# Substitutions in a nanobody directed at ribosomal protein bL21

The binder covers a surface of bacterial large ribosomal subunit protein bL21 built mainly from β-strands, where small and aliphatic residues lie among charged side chains and exposed backbone groups. It is a nanobody (VHH), numbered sequentially along its chain rather than by an antibody scheme.

Target sequence: MEVYAIVDVGGHQLKIAPNSVLRVPRMSNEVGDAVGLDRVLILSNGKSVEVGKPYIEGKRLQAEVVRHGKEKKIVIFKKKRRKNYRRKKGHRQPFTEIRILDFPS

Starting nanobody sequence: QVQLVESGGGLVQPGGSLRLSCAASGSTSGIYLMGWYRQAPGEQRESVASMRSDGLAYYADSVKGRFTISRDNAKNTVALQMNSLKPEDTAVYYCHAISISGKRPASYWGQGTQVTVSS

Modelled complex:
Amino acid sequence: MEVYAIVDVGGHQLKIAPNSVLRVPRMSNEVGDAVGLDRVLILSNGKSVEVGKPYIEGKRLQAEVVRHGKEKKIVIFKKKRRKNYRRKKGHRQPFTEIRILDFPS
Amino acid sequence: QVQLVESGGGLVQPGGSLRLSCAASGSTSGIYLMGWYRQAPGEQRESVASMRSDGLAYYADSVKGRFTISRDNAKNTVALQMNSLKPEDTAVYYCHAISISGKRPASYWGQGTQVTVSS
């Protein structure tokens, strides 16, 4: 049985494995900081699966902030040229990469 | 309440090797992660390698196959064997630790040790 968790980080539901690196919306934490992920929806330990209501109480995954960055420039030009489609062109979404340190047992 | 002391930095020619060492002291029972970051002038500090207390290691892509991290949990030490060094490895290398045994996880840093790979 697969070892994994489903977590909610910044409104995004993400499947993670031990030692995973995840890209999440930019966090204010500094590189090297430990952060806790306490919104754990599902946790599989390889033998059984625990499911939260909606979150598993008392479960917290620890993670390390490993870097911050911005996504590659995404330029989407639609054929519609109305001014209501005039967004900031060349927007790059800021992100934080975090690495999962442990899974709760 | 964790102190980290690095050693082993220095000047080396391209293709050479260095071994960094770091010892943790103080309230060490809760240390879960030990590892190394580096920072070149004008750059963001970046993760190089780390090892969990159970021996699971992580390496940055830029160092895989060249660097080897090892850890002695009984002595609370971590070492980084750096082989096939390149000029782009030039940086201050910082020992790093994360403790998760307390009420709040905590991150600790050494003072750093300079590694210079002359071109």

Each candidate is derived from, and compared with, the best design so far, called the template. All structures and binding effects described here come from calculation, not experiment. Substitutions always refer to the nanobody.

## R52Y

R52Y in CDR2 is predicted to be strongly deleterious. The template's arginine hydrogen-bonds to the backbone of target L101, whereas the candidate has no reliable binding pose. A rigid, uncharged tyrosine may be a poor stand-in for a flexible hydrogen-bond donor close to the acidic target D102.

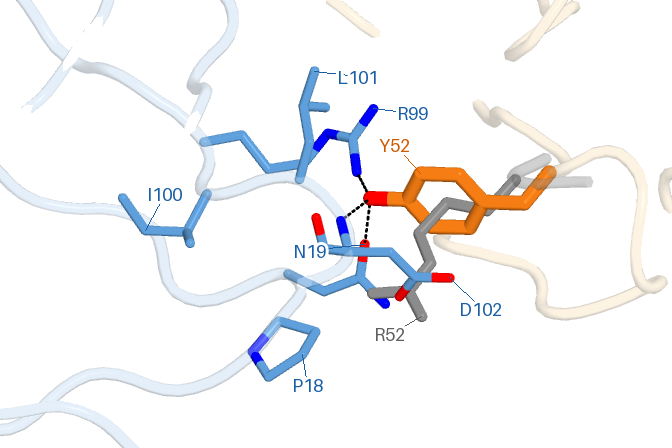
R52Y near target L101 and D102, with the old side chain in gray, the new one in orange and target residues in blue. Each close-up shows one of several predicted models, with close polar atoms joined by dashes; the description keeps to bonds found in a majority of the models.

## G30N and I98A

Combining G30N in CDR1 with I98A in CDR3 scores far below the template. Binder G30 has no stable contact, while I98 rests against target A34, E64 and L101. The candidate cannot be placed confidently. Lost hydrophobic bulk at 98 is a plausible cause, although the two substitutions cannot be separated.

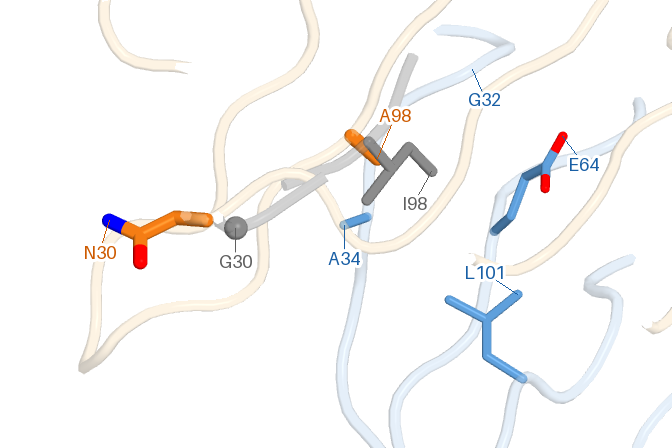
I98A and G30N, shown with target G32, A34, E64 and L101.

## H96Y

H96Y is expected to give a weaker binder. This CDR3 histidine hydrogen-bonds to the backbone of target G32 and lies against G32 and E64. With tyrosine the pose is uncertain, perhaps because the longer side chain cannot offer its polar group at the same distance.

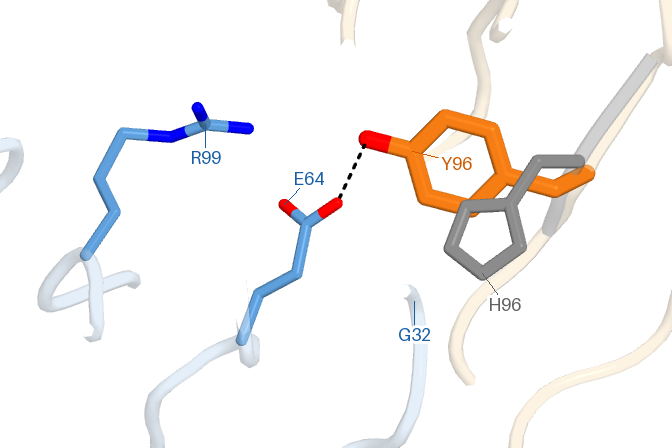
H96Y beside target G32, E64 and R99.

## L33I and H96D

The pair L33I and H96D is markedly inferior by the score. In the template, CDR1 residue L33 touches target L101 and H96 engages G32 and E64; the candidate yields no dependable pose. Aspartate would bring a negative charge near target E64, and isoleucine branches closer to the backbone than leucine. Either could contribute.

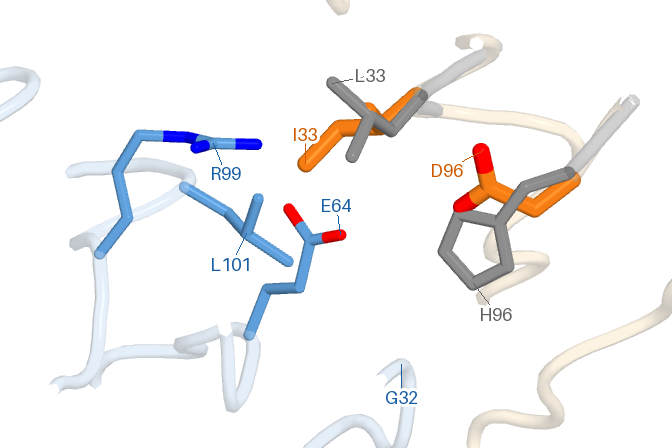
L33I and H96D laid onto the template's pose, with target G32, E64, R99 and L101.

## Y32P

Y32P in CDR1 is predicted to be neutral, and the template is retained. Proline gives up the tyrosine's contacts with target L101 and D102. Meanwhile, binder R52 exchanges its hydrogen bond to the L101 backbone for a salt bridge with D102. The ring thus appears dispensable here, possibly because the arginine compensates.

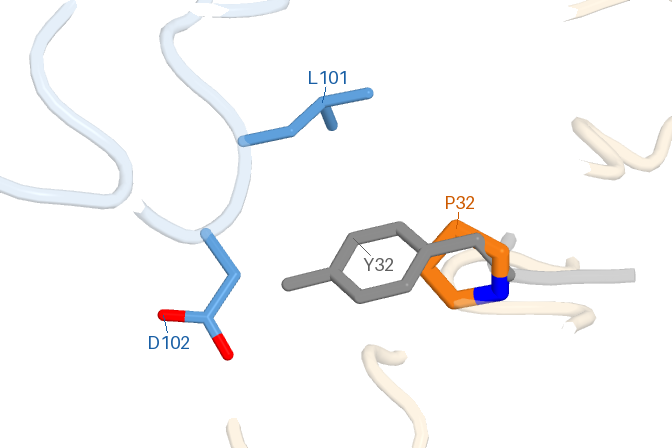
Y32P near target L101 and D102.

## L56S and I100V

L56S in CDR2 together with I100V in CDR3 scores below the template. Binder L56 contacts target N19, and binder I100 contacts Q62. Both replacements are smaller and may reach their partners less well, but the candidate's pose is too uncertain to tell which matters.

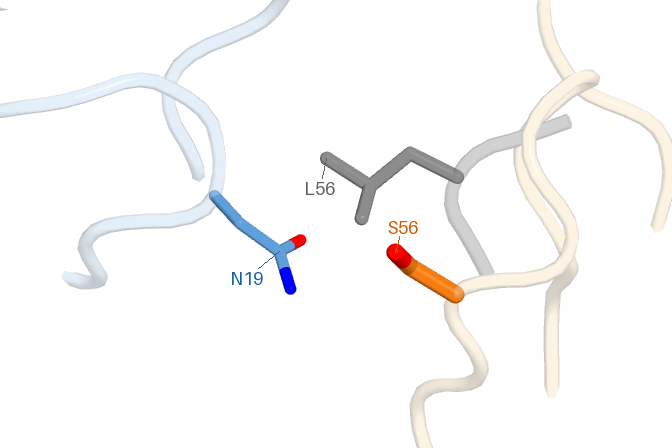
L56S beside target N19.

## L56F and Y58G

The CDR2 substitutions L56F and Y58G are expected to produce a much weaker binder. The template sets L56 against target N19 and Y58 against R99, while no credible pose emerges for the candidate. Glycine removes an entire aromatic ring and loosens the backbone, a likely cost, though the bulkier phenylalanine may also interfere.

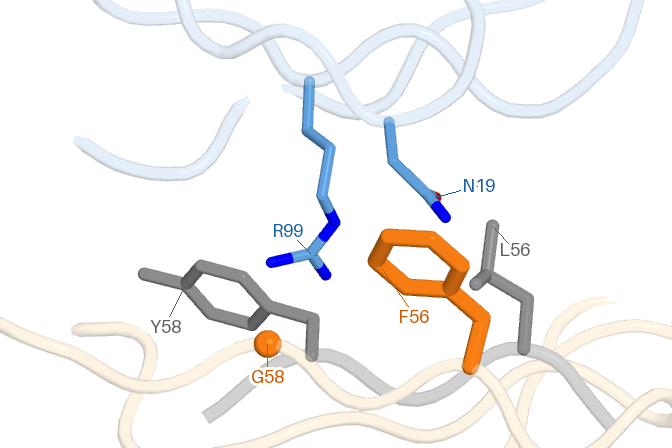
L56F and Y58G with target N19 and R99.

## I98K

I98K is predicted to be highly deleterious. Isoleucine sits among target A34, E64 and L101, and the lysine variant has no well-defined pose. Although E64 could in principle pair with lysine, the result suggests that this partly nonpolar site accommodates a charge poorly.

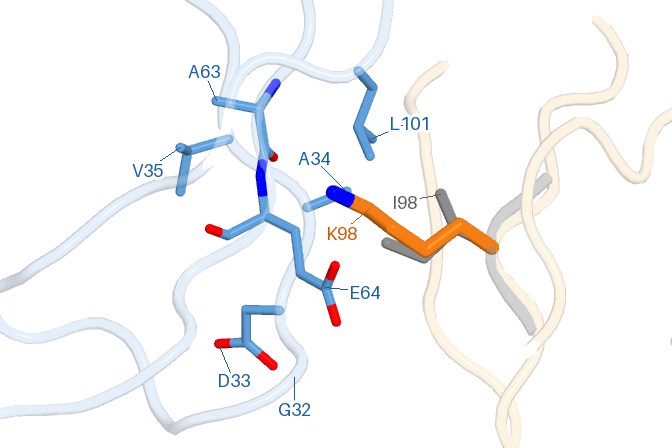
I98K laid onto the template's pose, with target residues including A34, E64 and L101.

## I98L

I98L scores far above the template and replaces it. Leucine keeps only the contact with target A34, but its neighbours rearrange. Binder Y32 gains a hydrogen bond to the backbone of target D102, and framework residue Y37 gains one to the backbone of G32 while ceasing to lie against E64. Binder L33 shifts from target L101 to E64, and R52 loses its bond to the L101 backbone.

Leucine and isoleucine have the same size and similar hydrophobicity, so the benefit probably comes from shape. Moving the branch away from the backbone may let the surrounding residues settle more favorably.

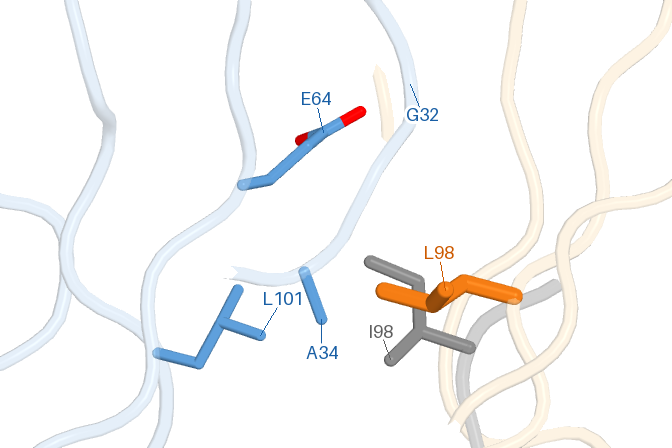
I98L among target G32, A34, E64 and L101.

## Y58D

On the new template, which carries I98L, Y58D is expected to be a far weaker binder. Here the tyrosine covers target V21, V66 and R99, and replacing it leaves the pose unresolved. Aspartate might attract R99, but it is short and charged, and presumably cannot cover the two valines as a ring does.

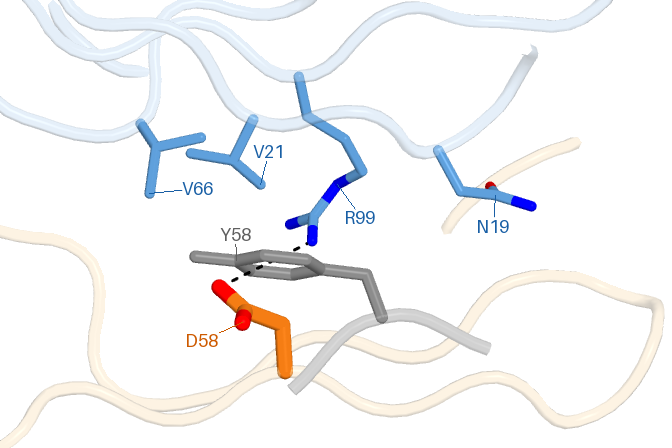
Y58D with target N19, V21, V66 and R99.

## Y32W and L98K

Y32W with L98K scores far below the template. Binder Y32 touches target L101 and D102 and bonds to the D102 backbone, while L98 meets A34. The candidate has no trustworthy pose. Lysine at 98 was already damaging alone and could account for this, leaving the effect of tryptophan unknown.

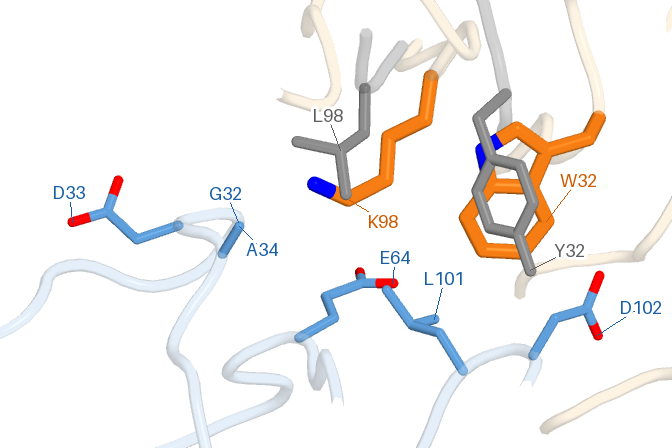
L98K and Y32W with target residues including A34, E64, L101 and D102.

## L33V

L33V is predicted to be strongly deleterious. Leucine lies against target E64, and the valine variant cannot be positioned with confidence. Valine is shorter and, like the isoleucine tried earlier, branches at the β-carbon, a shape that may fit this position badly.

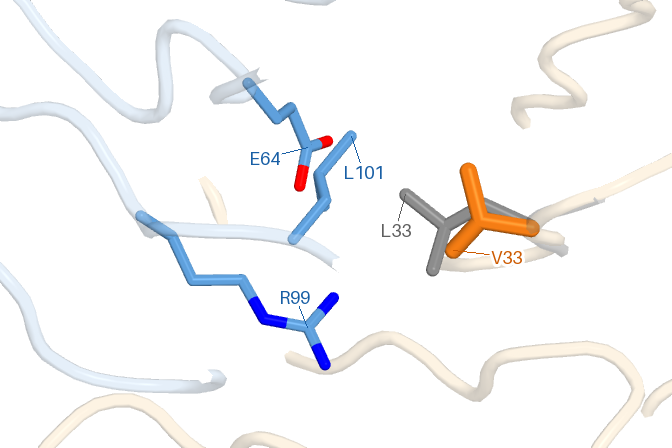
L33V laid onto the template's pose, near target E64, R99 and L101.

## S50R

S50R in CDR2 is greatly inferior by the score. The serine hydrogen-bonds to target R99, whereas the candidate lacks a convincing pose. Arginine probably crowds a space suited to a small residue, and it would place one positive charge beside another.

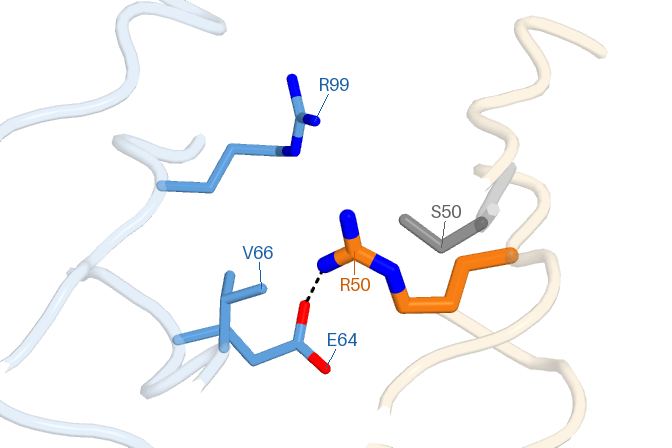
S50R near target E64, V66 and R99.

## Y58F

Y58F scores below the template. Phenylalanine stays against target R99 but touches N19 in place of V21 and V66. Elsewhere, binder L33 loses contact with target E64, and Y37 loses both its packing and its hydrogen bond at G32. The hydroxyl has no identified hydrogen bond of its own, yet seems to help position the ring and the wider interface.

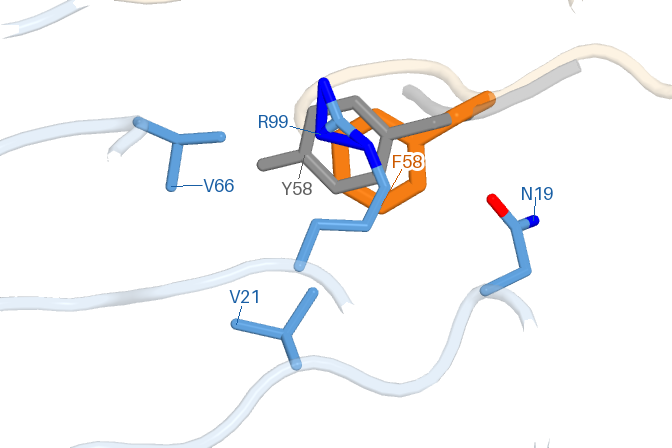
Y58F with target N19, V21, V66 and R99.

## Y32P and R52Y

Y32P combined with R52Y is expected to give a weaker binder. Proline again makes no lasting contact. The new Y52 takes over the former role of Y32, touching target L101 and D102 and bonding to the D102 backbone, and binder L98 gains contact with E64. However, the salt bridge that R52 forms with D102 in this template disappears, and binder D54 now lies near that like-charged residue. Poorer electrostatics may outweigh the recovered packing.

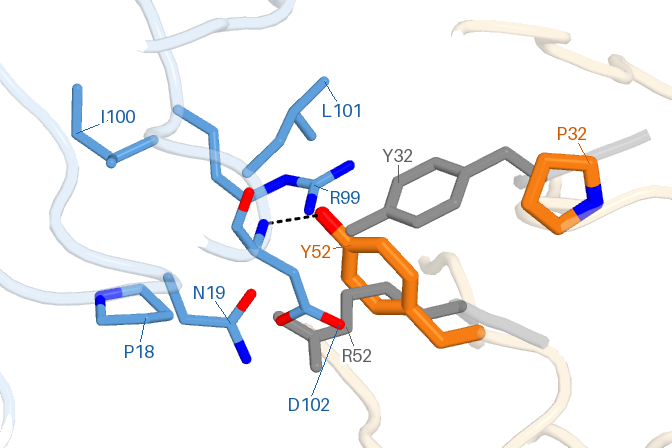
R52Y and Y32P with target residues including L101 and D102.

## A57Q

A57Q in CDR2 is predicted to be deleterious. Both residues hydrogen-bond to target N19 through their own backbone, so the longer side chain adds no interaction. Binder L33 loses its contact with target E64, but the contacts do not reveal why.

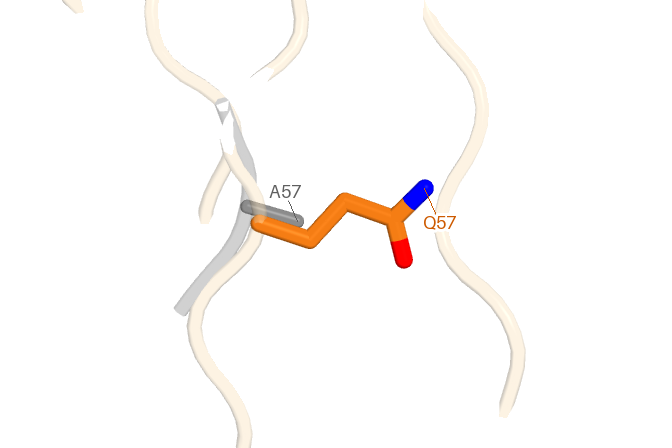
A57Q, with no target residue close enough to be drawn.

## L33N and S107V

L33N with S107V is superior by the score and becomes the template. Whereas leucine only rests against target E64, asparagine hydrogen-bonds to E64 and R99 and touches L101. Its amide can both donate and accept, which suits a site between opposite charges. In CDR3, V107 replaces the serine's hydrogen bond to the target G32 backbone with a packing contact.

Binder R52 also regains its bond to the L101 backbone and I100 touches target Q62 again, while Y32 loses its bond to the D102 backbone. The new polar network is an attractive explanation, but neither substitution is tested alone.

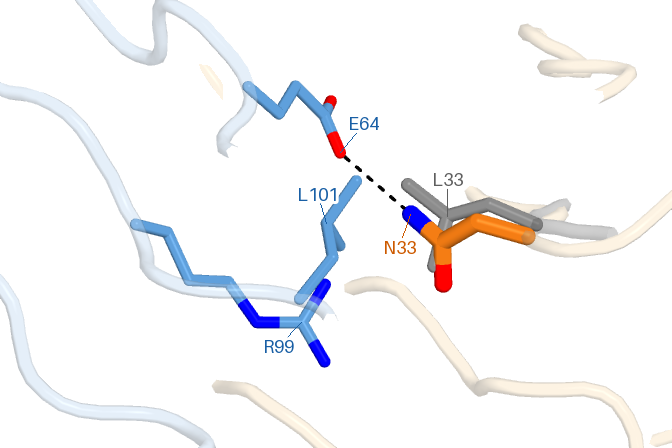
L33N among target E64, R99 and L101.

## I100R

Added to this template, I100R is predicted to be beneficial and is kept. The CDR3 residue trades its contact with target Q62 for a salt bridge with D102. Binder R52 also gains a salt bridge with D102 and packing against L101, and the L56 backbone bonds to target R99, while Y32 no longer rests on D102. Positive charge around this aspartate is the likely source of the gain.

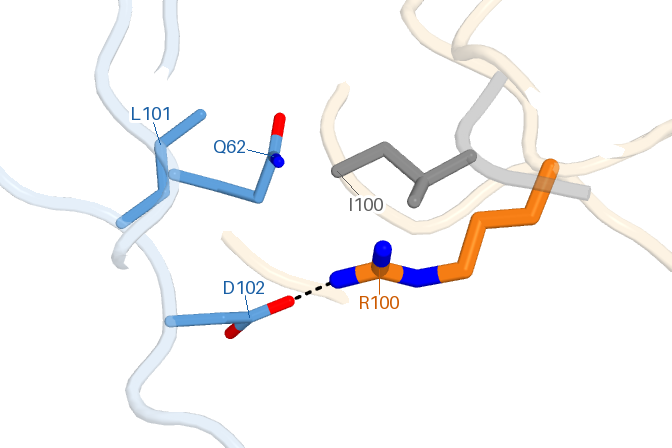
I100R with target Q62, L101 and D102.

## The resulting design

The best design carries L33N, I98L, I100R and S107V. It scores far above the starting nanobody and has a confidently predicted interface.

Final sequence: QVQLVESGGGLVQPGGSLRLSCAASGSTSGIYNMGWYRQAPGEQRESVASMRSDGLAYYADSVKGRFTISRDNAKNTVALQMNSLKPEDTAVYYCHALSRSGKRPAVYWGQGTQVTVSS

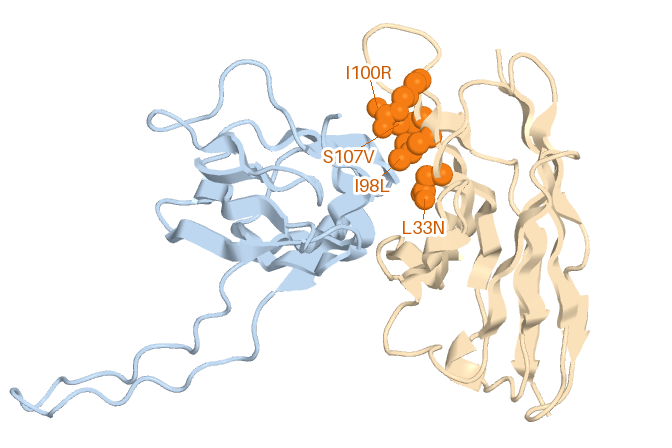
The final complex, with the target in pale blue, the binder in pale orange and the side chains that differ from the start as orange spheres.

## What this surface asks of a binder

Around target E64 and R99, the predictions favor compact polar side chains. Binder N33 and S50 hydrogen-bond to both, and Y37 also bonds to E64. Near target D102 they favor positive charge, supplied by R52 and R100.

The nonpolar contacts appear sensitive to shape. Leucine is preferred at binder position 98, against target A34, and tyrosine at 58, across V21, V66 and R99. Histidine at 96 bonds to the target G32 backbone, with Y37 and W109 packed against the same glycine. Binder S47, L56 and A57 add backbone hydrogen bonds to target V66, R99 and N19, respectively. Binder Y32, by contrast, is replaceable by proline in the starting design.

The predictions argue against lysine at 98, arginine at 50, valine at 33, glutamine at 57, tyrosine at 52 or 96, and aspartate or even phenylalanine at 58. An oppositely charged target residue nearby is not sufficient reason to introduce a charge: the modelled gain comes at position 100, where arginine can reach its partner while the neighbouring hydrophobic contacts at target A34 remain in place.